An antibody Fv against the sporulation initiation inhibitor Soj

The surface of Soj covered by this antibody is made of short helical stretches and the loops beside them. It mixes nonpolar side chains (methionine, leucine, isoleucine and phenylalanine) with lysines, acidic residues and exposed backbone groups. The target is the Eubacteriales protein, possibly a single domain of it, and the binder is an Fv with a heavy chain (HC) and a light chain (LC).

Target sequence: MCKVIAIANQKGGVAKTTTTINLGAGLAKSGKKVVLVDADPQRHLTMGLGFPKNLKVTLKSMMENIIMGLEFDPKEAILHHEEGVDLIPSNKLLAGMDMSLFTVEDREKVLKEYLDLLKDEYDYILIDCMPSLGVIGHTITN

Starting Fv: VH: QVQLKQSGPGLVQPSQSLSITCTVSGFSLDDYGVHWVRQSPGKGLEWLGVIGELGYTRYNTPFTSRLSINKDNSKSQVFFKMNSLQSNDTAIYYCARVDFLQGLGFQYWGQGTLVTVSA VL: DILLTQSPVILSVSPGERVSFSCRASQSVSNALHWYQQRTNGSPRLLIKYTNQLESGIPSRFSGSGSGTDFTLSINSVESEDIADYYCQQVYKHPLTFGAGTKLELK

Backbone model:
Amino acid sequence: MCKVIAIANQKGGVAKTTTTINLGAGLAKSGKKVVLVDADPQRHLTMGLGFPKNLKVTLKSMMENIIMGLEFDPKEAILHHEEGVDLIPSNKLLAGMDMSLFTVEDREKVLKEYLDLLKDEYDYILIDCMPSLGVIGHTITN
Amino acid sequence: QVQLKQSGPGLVQPSQSLSITCTVSGFSLDDYGVHWVRQSPGKGLEWLGVIGELGYTRYNTPFTSRLSINKDNSKSQVFFKMNSLQSNDTAIYYCARVDFLQGLGFQYWGQGTLVTVSA
Amino acid sequence: DILLTQSPVILSVSPGERVSFSCRASQSVSNALHWYQQRTNGSPRLLIKYTNQLESGIPSRFSGSGSGTDFTLSINSVESEDIADYYCQQVYKHPLTFGAGTKLELK
Repeated sequence: MCKVIAIANQKGGVAKTTTTINLGAGLAKSGKKVVLVDADPQRHLTMGLGFPKNLKVTLKSMMENIIMGLEFDPKEAILHHEEGVDLIPSNKLLAGMDMSLFTVEDREKVLKEYLDLLKDEYDYILIDCMPSLGVIGHTITN
Repeated sequence: QVQLKQSGPGLVQPSQSLSITCTVSGFSLDDYGVHWVRQSPGKGLEWLGVIGELGYTRYNTPFTSRLSINKDNSKSQVFFKMNSLQSNDTAIYYCARVDFLQGLGFQYWGQGTLVTVSA
Repeated sequence: DILLTQSPVILSVSPGERVSFSCRASQSVSNALHWYQQRTNGSPRLLIKYTNQLESGIPSRFSGSGSGTDFTLSINSVESEDIADYYCQQVYKHPLTFGAGTKLELK
């Protein structure tokens, strides 16, 4: 059973990213299949794992495919990191989603629909995010 | 400023093919999909299909067998091709873009391409 | 496919009158219903998103209401520039569909 965990921070950003990386790496070392999701337009998780900040195939791309009703490969955005975790990266265009969305609930529904396509591939999905993703899974506030 | 410019009007003989080029500016085809909509006197506005930023396509069911949408991101061009045209395919054909996550509201439209299929 | 039925086909009103456009969906579309204006020889213009959210630059005399299957676009005081066709669009379920339109004309 895949577990979806959102990691959020009410103050300051770097601690949630560090928590996400350390939890993901620990789960991977214990033999779990783990994908980390960078749902923050600041891209701290993406850059913290050593990937470029201007990637073209990202969480935003996958969420757009859901909205357009396309049949696509949901694993296309997945990057493999040497620590044994996978990553779905962010880019700065994700901020446009926050500014242009009509409701927070519609945003969360699209993200959930995308992540549901990955649940058979992973034991854990860890989301480095803003605090309001409780609809998708469990939220950890540090 | 976002703009979509379409190739000019066409006269098409029955059973021939239609080709329209939509050239975009003010945004990248790497970042946004492009939709196609036509408008005819008999049926009004009809959504035809979309090509996403990663090149995946979806076509409205009646057009699946004869519609092909392709693009060249480096040229900022989207190519619309429809085969086997008949007189009821006479319409104005538009390319259009949504604003990101605006729930598929078409905020940006091309100028339209009038396509007339002779009887 | 979700069918959108607009009524009436033509609205004839005098300047300054209030007018309402009806759009009925064949099944619930929640609030996922948009409205467009199209003037003669123009491309469609997005007026209202998600039932009642007025697009930037659209005059405040335009408003929208409804939910589920029954939706209304209103102009509270019609002006000559409002002569156009008006279309509803549902974005709840693929394929995207439009109503057949209502023509607004002045007496």

All structures and outcomes here are computed: a modelled interface decides each verdict, and nothing is assayed. Numbering is sequential along each chain. Antibody residues always carry HC or LC, and residues without a prefix belong to Soj. Each mutant is compared with the parent, the best design up to that point.

The first mutant, HC Y56Q, scores far below the parent. HC Tyr56, in CDR-H2, rests against Leu70 and Phe72 and forms hydrogen bonds with Glu76 and the backbone of Asp73. With glutamine there, the complex cannot be modelled reliably, so no new contacts can be described. Glutamine can form hydrogen bonds, but it is shorter and has no ring, which suggests that polarity alone cannot replace tyrosine. The change is dropped.

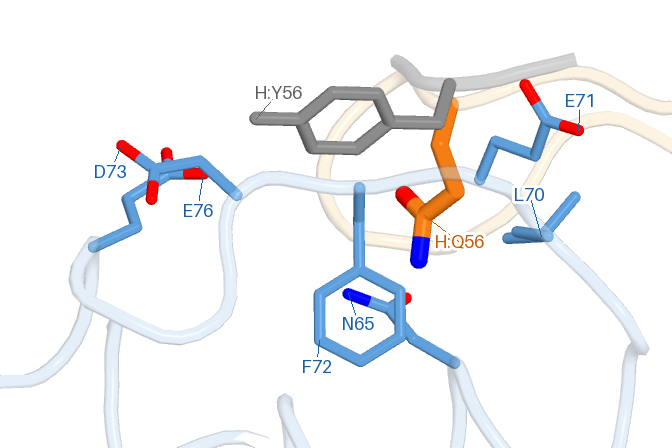
HC Y56Q laid onto the parent's pose near Leu70, Phe72, Asp73 and Glu76, with the old side chain in gray, the new one in orange and target residues in blue. Here and below, any dashes link polar atoms that lie close in one sampled model; the text follows the consensus of the predictions, so the two can differ.

For HC G52K, predicted affinity is much lower. HC Gly52, also in CDR-H2, only grazes Met68 and Leu70, and the lysine mutant again yields no dependable binding geometry. A long, charged side chain probably finds neither room nor a partner beside these nonpolar residues, although the loop may also need the backbone freedom of glycine. The glycine stays.

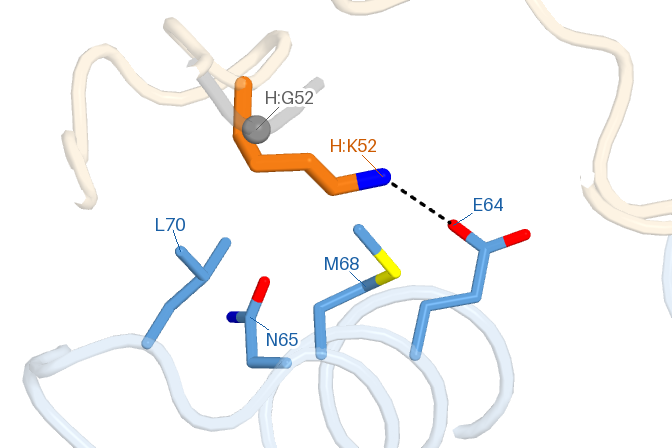
HC G52K, shown with Glu64, Asn65, Met68 and Leu70.

HC Y56K is predicted to be harmful. Lysine keeps the contact with Leu70 but loses Phe72 and both of the tyrosine's hydrogen bonds. It forms no salt bridge with Asp73 or Glu76, despite their opposite charge. New contacts of HC Glu53 with Glu64 and of HC Phe100 with Ile67 do not make up the difference. Together with the glutamine result, this implies that the site prefers a flat nonpolar face with a polar tip, and tyrosine is retained.

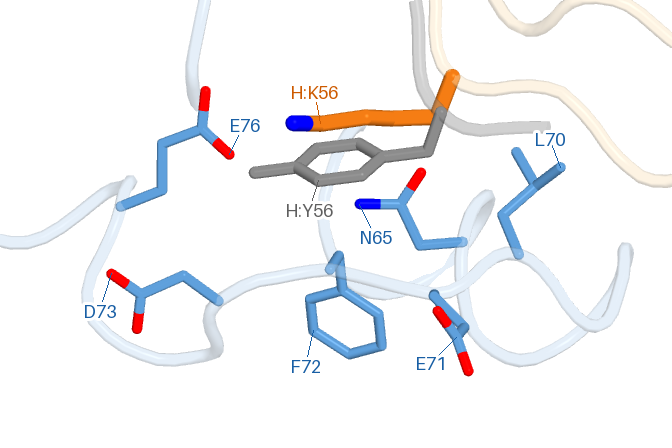
HC Y56K, shown with Leu70, Phe72, Asp73 and Glu76.

The mutant LC Y92R scores above the parent. Neither tyrosine nor arginine at this CDR-L3 position makes a stable contact with Soj. Elsewhere, HC Leu101 comes to lie against Lys60 and HC Phe100 leaves Glu64. These small shifts do not explain the gain, which may be an indirect effect of loop shape or overall charge. This mutant becomes the parent.

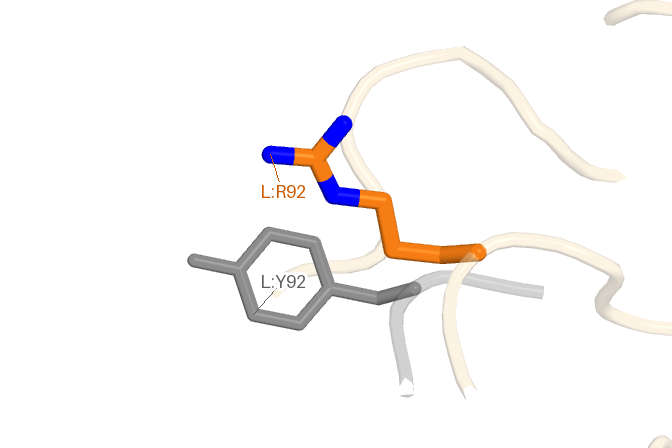
LC Y92R, with no target residue near enough to be drawn.

HC F100N is predicted to be harmless, though it brings no benefit. In the starting model, HC Phe100 of CDR-H3 lies against Lys60, Glu64 and Met97, but in the present parent its packing is limited to Ser100. Asparagine makes no lasting contact at all. A ring that touches only a small polar residue probably has little to lose. With nothing gained, the phenylalanine remains.

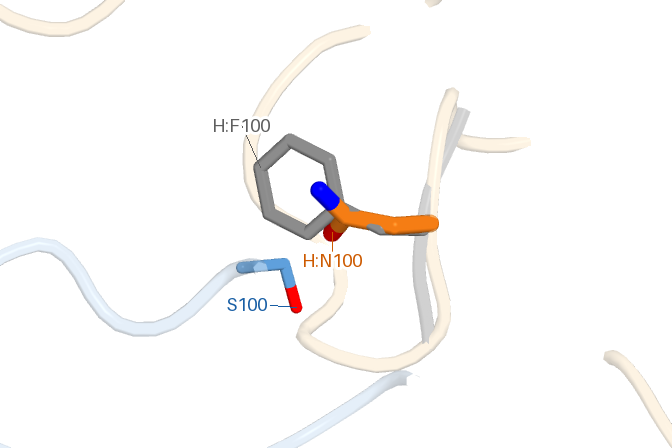
HC F100N beside Ser100 of the target.

With LC Y50I, predicted affinity is lower. LC Tyr50, in CDR-L2, packs against Phe102, whereas isoleucine meets Ser100 and Leu101. HC Phe100 picks up Lys60, Glu64 and Ile67, while HC Leu101 loses Leu93. In this parent the pairing of two aromatic rings appears to be worth more than the contacts that replace it, and the change is not adopted.

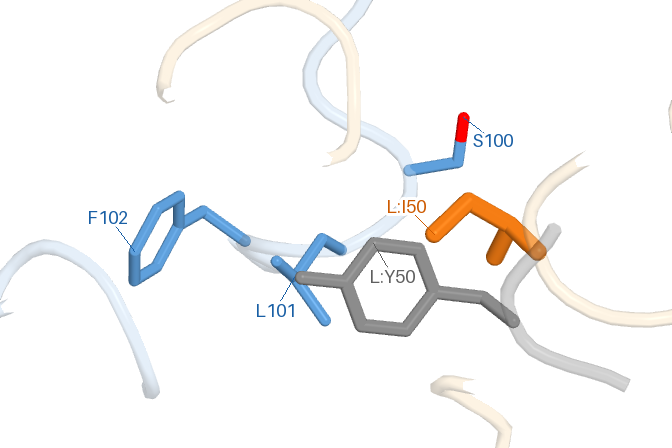
LC Y50I, shown with Ser100, Leu101 and Phe102.

HC D30K scores below the parent. HC Asp30, in CDR-H1, lies against Lys56, with which it forms a salt bridge in the starting model. The replacement loses its hold on the target. HC Leu54 also parts from Ser61, and LC Lys49 gains a contact with Leu101. The simplest reading is electrostatic, since the change turns an attractive pair into two neighboring positive charges. Aspartate is kept.

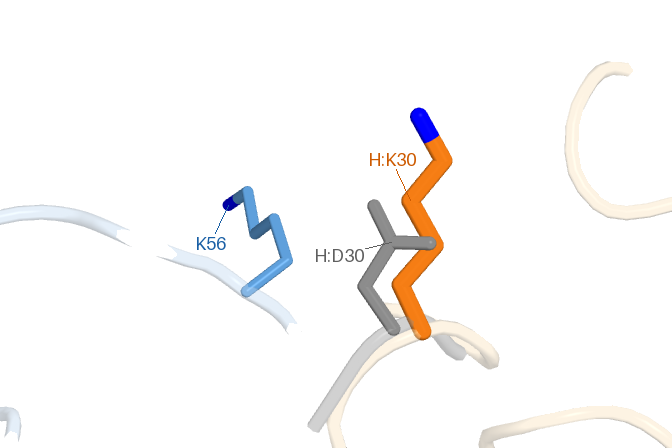
HC D30K beside Lys56 of the target.

The double mutant HC G105L + LC Q53Y is predicted to be helpful. LC Gln53, in CDR-L2, only brushes Phe102, whereas tyrosine covers Ser100 and Leu101 and forms a hydrogen bond with the Ser100 backbone. At HC position 105, in CDR-H3, neither glycine nor leucine holds a stable target contact. The wider interface also adjusts: HC His35 meets Met68, and HC Glu53 gains packing and a backbone hydrogen bond with Glu64, while LC Tyr50 leaves Phe102 and HC Leu101 leaves Leu93. The new tyrosine has the more visible role, but this comparison cannot divide the credit. Both changes pass into the parent.

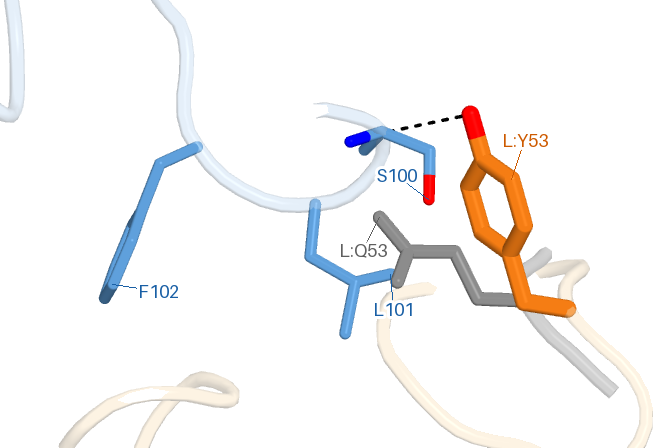
LC Q53Y, shown with Ser100, Leu101 and Phe102.

Predicted affinity is far lower for HC L54Y. HC Leu54, in CDR-H2, fits against Val57 and Ser61, and tyrosine keeps only Val57. The hydrogen bond from HC Glu53 to Ser61 disappears, as does one between the backbones of HC Leu101 and Asp98, although LC Tyr50 returns to Phe102. The longer, rigid ring probably fits poorly in a space that suits a branched aliphatic group. The parent keeps its leucine.

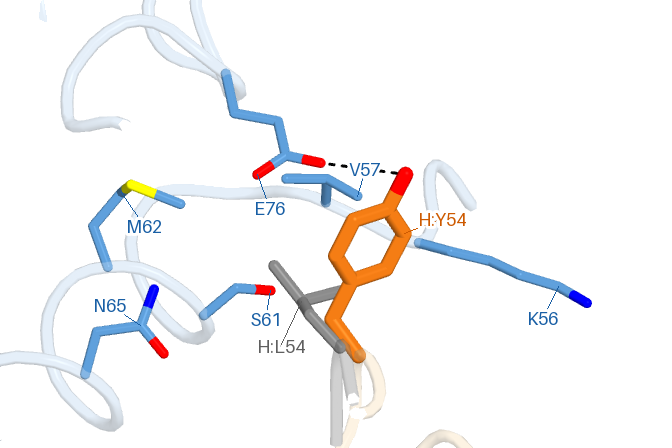
HC L54Y, shown with Lys56, Val57, Ser61 and Asn65.

LC Y50I, made this time in the parent carrying HC Leu105 and LC Tyr53, scores above that parent. Here LC Tyr50 already lies against Leu101 instead of Phe102, and isoleucine preserves that contact. The change no longer costs an aromatic pairing, and a compact side chain may sit better between Leu101 and the new tyrosine. The contacts alone do not account for the gain, since the same two hydrogen bonds vanish as in HC L54Y. The change is carried forward, and its reversal shows how a substitution can depend on the residues around it.

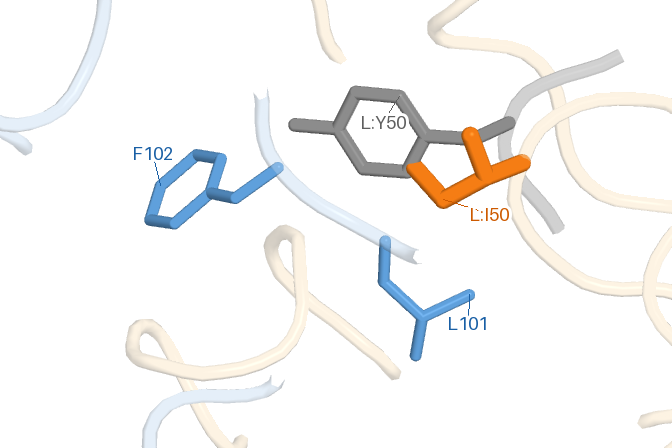
LC Y50I, shown with Leu101 and Phe102.

HC L105S is predicted to be very harmful. HC Leu105 makes only glancing contact with Leu101, and serine makes none that persists. The larger losses lie elsewhere: LC Tyr53 gives up both its packing and its hydrogen bond at Ser100, and HC Gly33 loses a backbone hydrogen bond to Glu64. HC Leu101 gains a contact with Gly96. The leucine, which stays, may act mainly by bracing the loops that do touch the target.

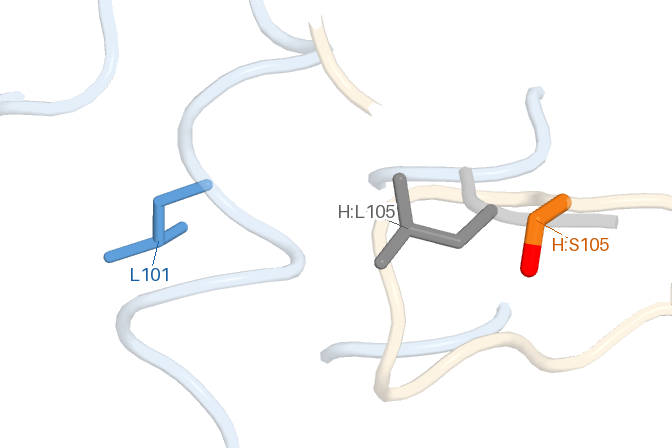
HC L105S near Leu101 of the target.

The pair HC H35R + HC L104P scores far below the parent. HC His35, at the end of CDR-H1, packs against Met68, and HC Leu104 in CDR-H3 covers both Ile67 and Met68. Arginine merely skims these two residues, and proline keeps only Ile67. HC Val50 also loses Met68, HC Arg58 moves its hydrogen bond from the backbone of Met68 to that of Gly69, and HC Glu53 trades its bond to Glu64 for one to Ser61. The enclosure around the methionine thus opens up. An added charge or a loop constrained by proline could be responsible, and neither change is tested alone or kept.

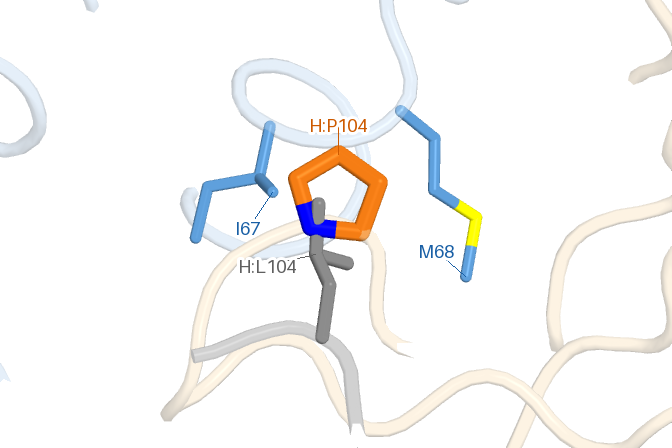
HC L104P, shown with Ile67 and Met68.

With HC L105R, predicted affinity is essentially unchanged. Arginine loses the leucine's faint touch on Leu101 and makes no stable contact of its own. Since arginine is tolerated and serine is not, the position seems to need size more than a particular interaction with Soj, and the aliphatic stem of arginine may supply the same support as leucine. The parent is left as it is.

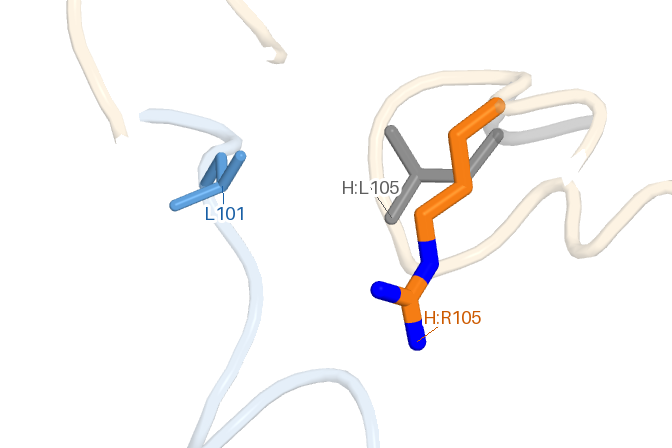
HC L105R near Leu101 of the target.

HC L101Y is predicted to be strongly harmful. HC Leu101, in CDR-H3, nestles among Lys60, Leu94 and Met97. Tyrosine keeps Met97 and reaches Gly96 but loses the other two. The disturbance spreads: the salt bridge with Lys56 passes from HC Asp30 to HC Asp31, HC Glu53 exchanges its hydrogen bond to Glu64 for one to Ser61, and HC Tyr56 no longer packs against Glu76. The ring is probably too large for the leucine's niche and displaces the antibody. The change is discarded.

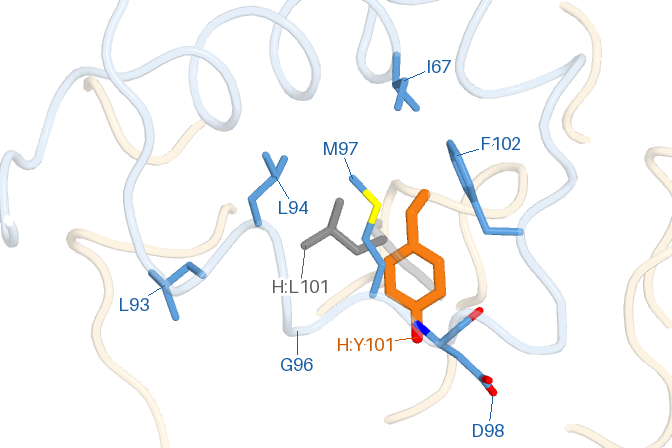
HC L101Y, shown with Leu93, Leu94, Gly96 and Met97.

The best design therefore carries HC G105L + LC Y50I + LC Q53Y + LC Y92R. Its predicted affinity is far higher than that of the starting Fv, and its interface is modelled with confidence.

Final Fv: VH: QVQLKQSGPGLVQPSQSLSITCTVSGFSLDDYGVHWVRQSPGKGLEWLGVIGELGYTRYNTPFTSRLSINKDNSKSQVFFKMNSLQSNDTAIYYCARVDFLQGLLFQYWGQGTLVTVSA VL: DILLTQSPVILSVSPGERVSFSCRASQSVSNALHWYQQRTNGSPRLLIKITNYLESGIPSRFSGSGSGTDFTLSINSVESEDIADYYCQQVRKHPLTFGAGTKLELK

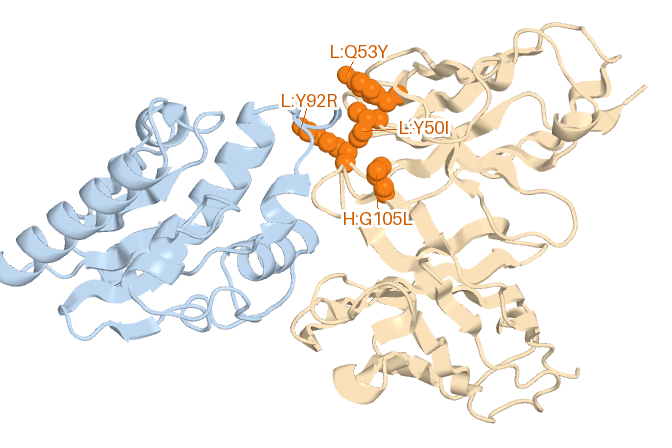
The whole final complex, with Soj in pale blue, the Fv in pale orange and the side chains that differ from the start as orange spheres.

On this surface, the predictions favor a close nonpolar fit bordered by polar contacts. They favor tyrosine at HC 56, spanning Leu70 and Phe72 and bonding to Glu76, and leucines at HC 54, against Val57 and Ser61, and HC 101, against Lys60, Leu94 and Met97. Ile67 and Met68 are best left enclosed, with HC His35, HC Val50, HC Leu104 and LC His94 around the methionine. An acid at HC 30 suits Lys56. HC Glu53 pairs with Lys60 in the final model, though that position is untested.

At Ser100 and Leu101, the models prefer LC Tyr53 with LC Ile50, supported by a large side chain at HC 105, and they favor the isoleucine only in that setting. LC Arg92 helps for reasons the contacts leave open, and HC Phe100 is dispensable in the one parent where it is replaced. The predictions argue against tyrosine in the leucine niches at HC 54 and HC 101, lysine at HC 30 or HC 52, glutamine or lysine at HC 56, serine at HC 105, and changes that loosen the packing around Met68.